Substitutions in a minibinder against an antirestriction protein

The starting design was a 79-residue minibinder, modelled with its second helix lying along a helix of the target, an antirestriction protein from Enterobacterales. Its third helix and a short strand completed the interface.

Target sequence: FRDSIPQWVALEPRVFGWMDRLCEDYCGGIWNLYTLNNGGAFMAPEPDDDDDETWVLFNAMNGNRAEMSPEAAGIAACLMTYSHHACRTECYAMTVHYYRLRDYALQHPECSAIMRIID

Starting design: SKELRRRNEENLKILRSKVRAIAKEKGLSEEDTEELIELHKDLVDMASRKGLDINRLVEYVRSRLDRPEEEFYSFPMNN

Predicted starting complex, target first:
């Protein structure tokens, strides 16, 4: 995209597409943008209610299944998006964003679930 | 299936037509317009597979072009 469209707007459809691939029940909804202290960023679905909401993700490429919060699911979808975009385009900026988000995910309470999906 | 492929082709035709009209209104180049359409093809496939209204995806695209700085993202395909 050119100067009139923010870089995150260009990535949104790819993130939503990955959520669709990873979560059979996904049918859209509101997403929030999060920025990280290390300069990374991700987006994740807004929870409908409280912190008990659990999403079931399945990655057909590795056969792994995991249950996680909407926030963790968003992190997983973004990691898939960043890694595949970086590989396809050899984009240094996407590689940097991938590792910044990965560092955050390693400290996340749901690290095991996230890492199982993105393995 | 054949019916899913037919539905997807219909939805893609609708998306292309309406997004091109929106892009012309917003002054996007032809190159940026085609890139915008390409970026949403996976979501067209999702709408086809899940029986969602393609016009909701079109409205989503229009809203993002209208307010590109908005922090809340609305993906209105289940409304």

At the centre, binder Leu39, His40, Leu43 and Tyr60 covered the target helix around Pro13 and Phe16. At one end, binder Glu31 and Asp32 paired with target Arg2; at the other, binder Met46, Arg49 and Lys50 gathered around target Asp20. Binder Tyr73 and Phe75 made backbone hydrogen bonds to a target strand. All structures and binding effects described here were computed, not measured. Each trial was compared with the baseline, the best design up to that point.

Trial 1 was E31R/E35Y/R49F, all in the binder's second helix. Glu31 and Arg49 had formed salt bridges with target Arg2 and Asp20, respectively, while Glu35 grazed target Phe1. The variant ranked far lower and could not be placed reliably on the target. Removing salt bridges at both ends and putting a positive charge near Arg2 were plausible causes, though their effects could not be separated.

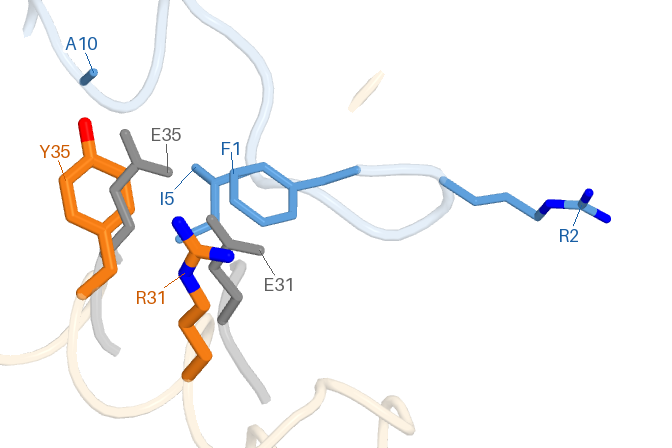
E35Y and E31R near target Phe1, Arg2, Ile5 and Ala10, with old side chains gray, new ones orange and target residues blue. Throughout, dashed lines are the polar contacts of just the one model drawn; a bond that most other predictions lack is treated as absent in the text.

Trial 2 made D32W/H40V/D42Q in the same helix. Asp32 had paired with target Arg2, His40 had rested against target Pro13, and Asp42 had paired with target Arg21. The calculation strongly disfavored the set and gave no trustworthy arrangement of the complex. Lost charge pairing, poorer cover for Pro13 or the bulk of tryptophan could each have contributed.

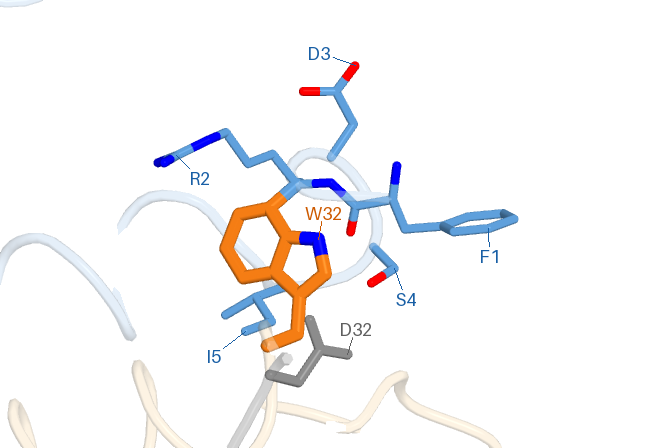
D32W beside target residues Phe1 through Ile5.

Trial 3 combined M46T/R49H/F75T. Binder Met46 had lain against target Asp20, Tyr26 and Cys27, Arg49 had paired with that aspartate, and Phe75 in the strand had contacted target Phe16, Gly28 and Gly29. Predicted affinity was much lower, and the binding geometry was uncertain. The short threonines may have left nonpolar surface uncovered, and a mostly neutral histidine would be a poor stand-in for arginine.

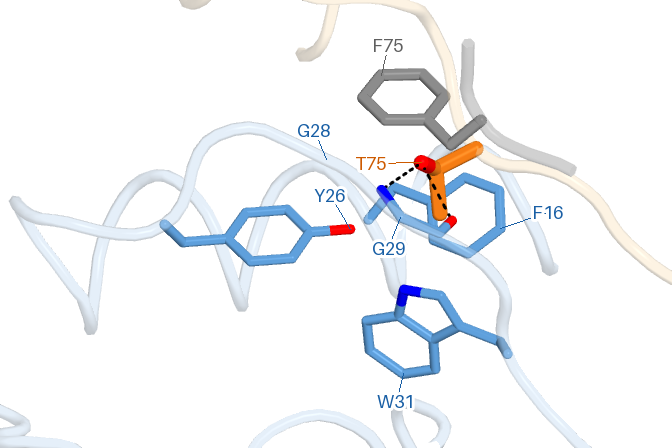
F75T with target Phe16, Tyr26, Gly28, Gly29 and Trp31.

Trial 4 tested M46R alone, replacing the methionine beside target Asp20, Tyr26 and Cys27. It was predicted to destabilize the complex severely, and no dependable pose emerged. Although arginine could in principle pair with Asp20, binder Arg49 and Lys50 already did so. Another positive charge probably crowded them while sacrificing methionine's nonpolar packing.

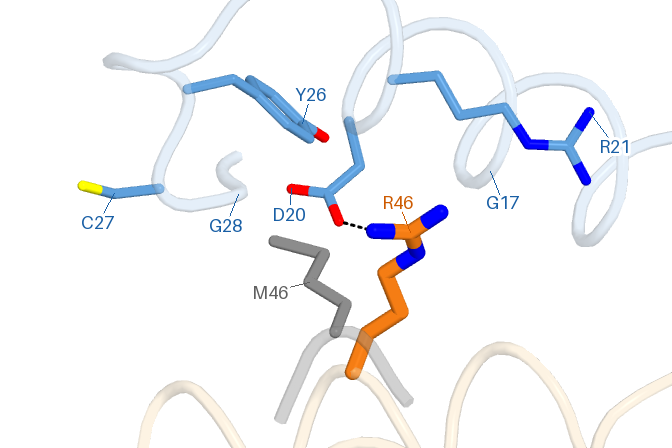
M46R among target Asp20, Arg21, Tyr26 and Cys27.

Trial 5 introduced R64M in the binder's third helix, where arginine had touched target Val9 and formed a salt bridge with target Glu12. The substitution was predicted to improve binding and entered the baseline. Met64 kept the Val9 contact, the binder shifted, and Arg67 in the following binder loop took over the bridge to Glu12. Methionine may have suited the nonpolar valine better, with little cost because the glutamate still had a partner.

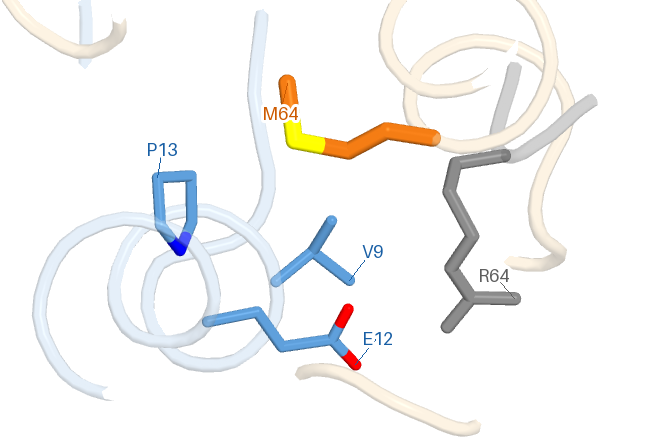
R64M next to target Val9, Glu12 and Pro13.

Trial 6 was L43M/Y60A/R67V. Binder Leu43 had sat against target Pro13 and Phe16, Tyr60 had touched that phenylalanine and hydrogen-bonded to target Glu12, and Arg67 had paired with the same glutamate. The variant ranked far below the baseline, with its placement unresolved. Stripping Glu12 of these partners while disturbing the packing around Phe16 was a likely explanation, but no single substitution could be blamed.

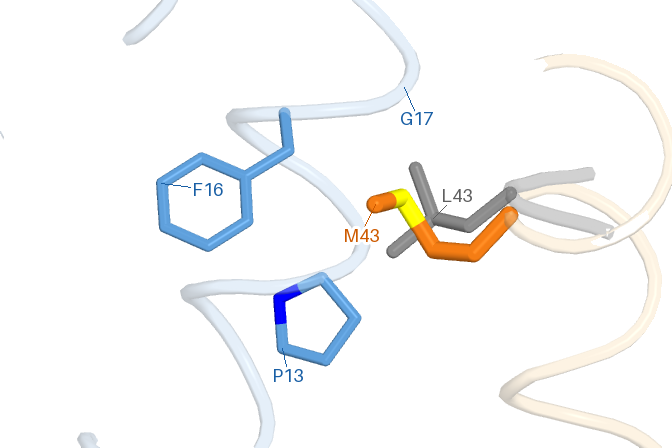
L43M overlaid on the earlier design's pose, with target Pro13, Phe16 and Gly17.

Trial 7 made D32V in the second helix. In the current baseline, Asp32 no longer paired with target Arg2 and only brushed target Ser4. Predicted affinity was higher, and D32V was carried forward with R64M. The pose moved again, with valine meeting target Phe1, Asp3 and Ser4. Binder Leu28 and Leu65 also reached Phe1, and binder Ser29 hydrogen-bonded to the backbone of Arg2. Replacing an unpaired charge with a compact nonpolar group apparently let the target's N-terminal loop settle closer.

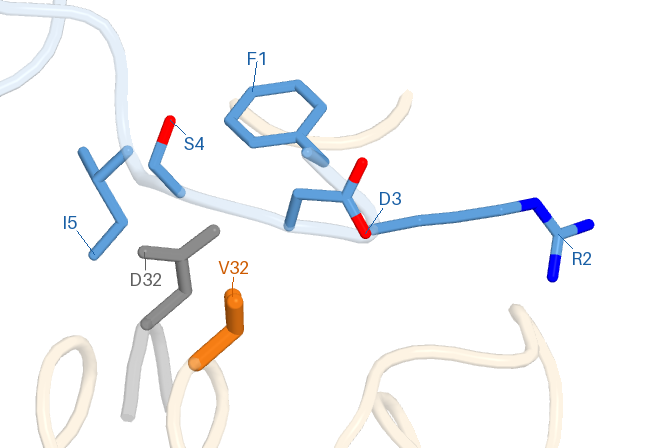
D32V alongside the target segment from Phe1 to Ile5.

Trial 8 tested Y73W in the binder's strand, where tyrosine by now lay against target Trp8. Predicted affinity was essentially unchanged, so the baseline was kept. Tryptophan retained the Trp8 contact, while the pose shifted and binder Pro76 left target His97. Either aromatic ring seemed adequate here.

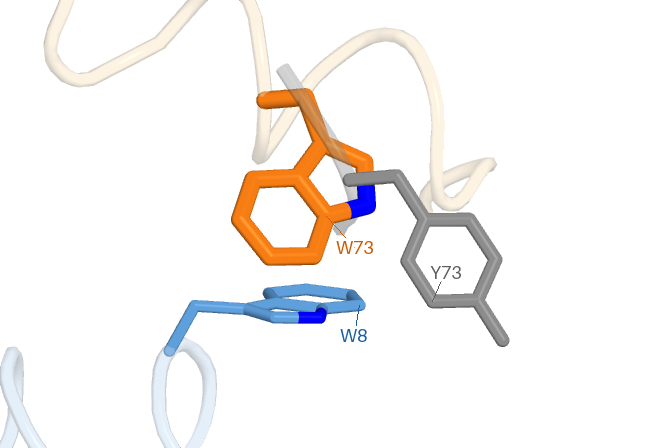
Y73W beside target Trp8.

Trial 9 made E69D at a binder loop position that had no persistent contact with the target. The variant ranked about level with the baseline and was not adopted. Aspartate skimmed target Phe1, binder Val32 and Phe72 lost their contacts with that residue, and binder Pro76 parted from target His97. The result suggested that these contacts, like the length of this acidic side chain, mattered little.

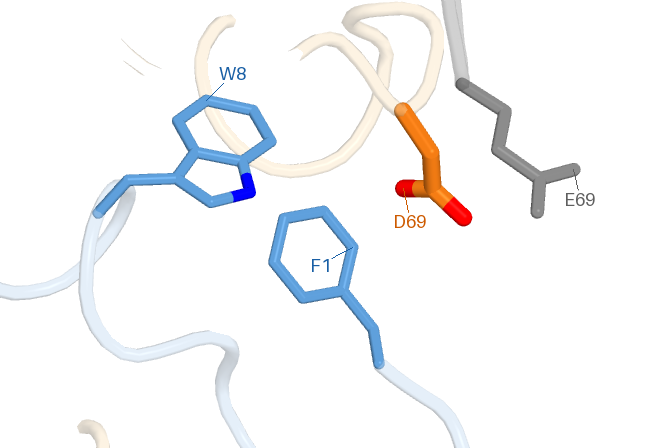
E69D with target Phe1 and Trp8.

Trial 10 introduced P76F in the strand, replacing a proline that rested on target His97. The calculation had no clear preference, and proline stayed. Phenylalanine reached target Trp8, Leu11, Ala41 and Met43 and made a backbone hydrogen bond to His97. The contacts did not explain why this broader footprint brought no gain.

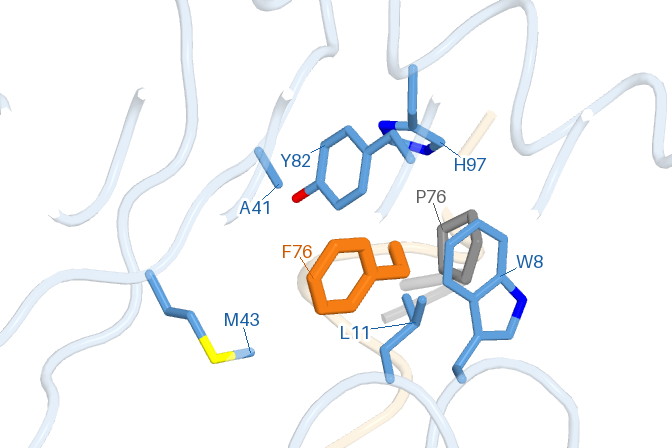
P76F among target Trp8, Leu11, Ala41, Met43, Tyr82 and His97.

Trial 11 was L36F in the second helix, where leucine contacted target Ile5. It was predicted to impair binding and was set aside. The ring touched target Phe1, Ile5 and Val9, but binder Ser29 lost its hydrogen bond to target Arg2, and binder Val32 lost Phe1. Binder Phe72 moved from target Trp8 to Pro6, while binder Phe75 picked up Trp8. The larger side chain may have disturbed the fit of the target's N-terminal loop.

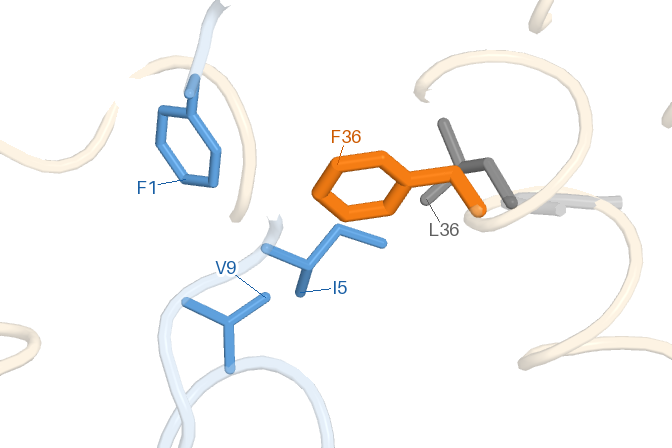
L36F with target Phe1, Ile5 and Val9.

Trial 12 tested Y60M in the third helix, replacing the tyrosine that hydrogen-bonded to target Glu12 and leaned on target Phe16. Predicted affinity was far lower. In a shifted pose, methionine touched target Phe16, Gly28 and Gly29, and binder Arg56 and Arg67 found hydrogen bonds to the target backbone. However, binder Leu43 came off target Pro13, and binder Ser29 and Val32 lost contacts at the target's N-terminus. Tyrosine's rigid ring and hydroxyl probably positioned the binder in a way that flexible methionine could not.

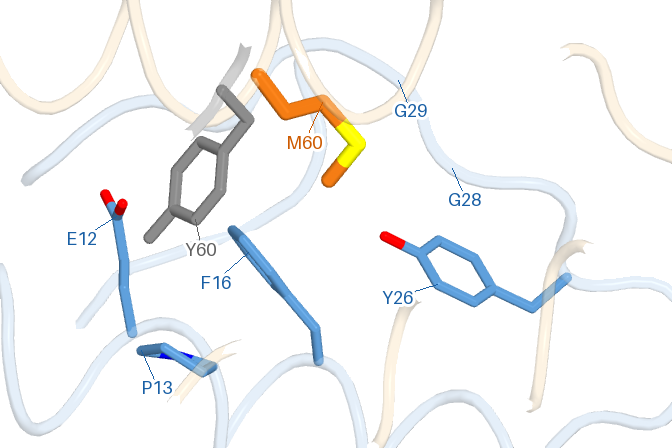
Y60M near target Glu12, Phe16, Gly28 and Gly29.

Trial 13 made L43A, shortening the second-helix leucine that covered target Pro13 and Phe16. This was predicted to destabilize the complex greatly. Alanine made no lasting contact with the target, binder Leu39 lost Pro13, and binder Val32 lost target Phe1. A methyl group was probably too small to fill this central hydrophobic site.

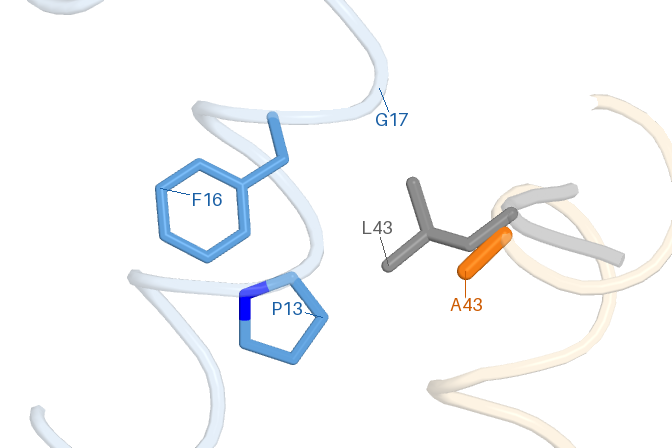
L43A facing target Pro13, Phe16 and Gly17.

Trial 14 introduced H40W one helical turn away, where histidine lay against target Pro13. It was heavily disfavored by the calculation, which found no convincing bound arrangement. The larger indole may not have fitted between the helices, although the loss of histidine's polar character could also have mattered.

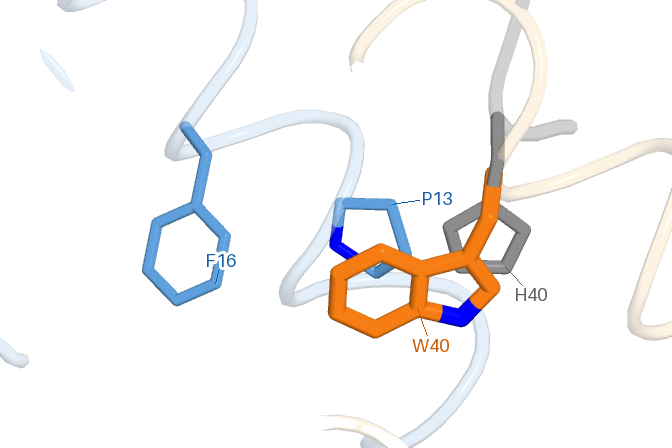
H40W next to target Pro13 and Phe16.

Trial 15 tested L43Y, again replacing the leucine over target Pro13 and Phe16. The variant ranked much lower. Tyrosine kept Phe16 but not Pro13, and binder Leu39 also left that proline while gaining target Ile5. Together with L43A, this suggested a site matched to leucine's size and shape, which neither a small side chain nor a large polar aromatic reproduced.

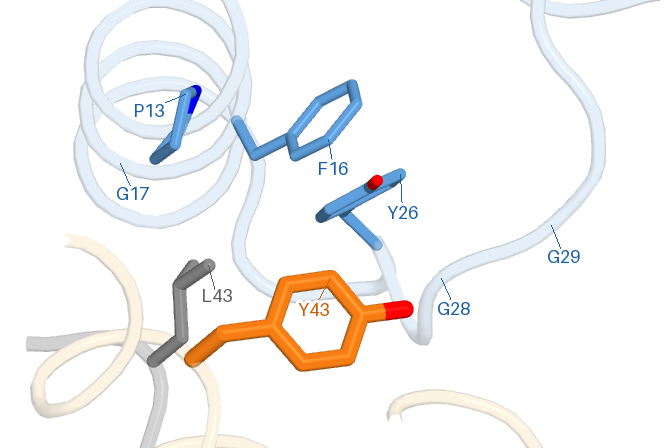
L43Y with target Pro13, Phe16, Gly17 and Tyr26.

Trial 16 combined E71G/Y73W/N78F. The binder loop residues Glu71 and Asn78 had no consistent target partners, and Tyr73 lay against target Trp8. The combination was favored by the calculation and became the baseline. The pose shifted, leaving Gly71 without a regular partner, Trp73 lightly touching target Trp31, Asn32 and Leu33, and Phe78 grazing target Cys27 and Gly28. Binder Val32, Leu39 and Lys50 lost packing against target Phe1, Pro13 and Tyr26, respectively. These contacts did not account for the gain. Y73W alone had been neutral, so one or both loop substitutions were presumably involved, perhaps by changing how the binder's tail lay.

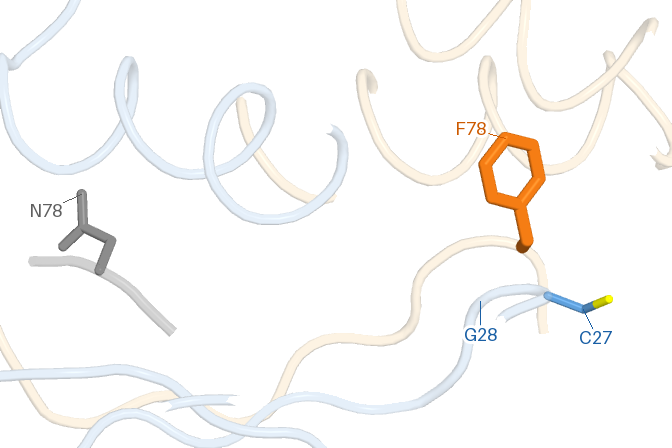
N78F near target Cys27 and Gly28, with the old binder overlaid on the new pose.

The best design overall carried D32V/R64M/E71G/Y73W/N78F. It ranked far higher than the starting design, and its interface was predicted with confidence.

Final design: SKELRRRNEENLKILRSKVRAIAKEKGLSEEVTEELIELHKDLVDMASRKGLDINRLVEYVRSMLDRPEEGFWSFPMFN

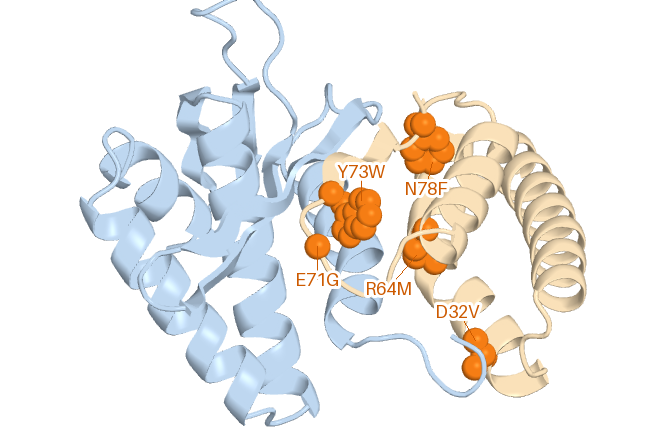
The whole final complex, with the target pale blue, the binder pale orange and side chains that differ from the start as orange spheres.

Against this target, the predictions favored a closely fitted centre: binder His40 and Leu43 over target Pro13, with Leu43 also covering target Phe16, and binder Tyr60 offering its ring to Phe16 and a hydrogen bond to target Glu12. They favored uncharged Met46 against target Tyr26 and Cys27. Every baseline also kept binder Arg49 and Lys50, which paired with target Asp20 in the starting and final complexes, though neither was tested alone. Toward the target's N-terminus, moderate nonpolar side chains were preferred: binder Val32 and Leu36 against the loop around target Ile5, and binder Met64 on target Val9, with binder Arg67 supplying the charge for Glu12.

The predictions argued against extra bulk at binder positions 36 and 40, a much smaller or larger residue at 43, arginine at 46 and loss of the tyrosine at 60. The binder's C-terminal loops and strand were more tolerant and offered room for gains, but added contacts there did not by themselves raise predicted affinity.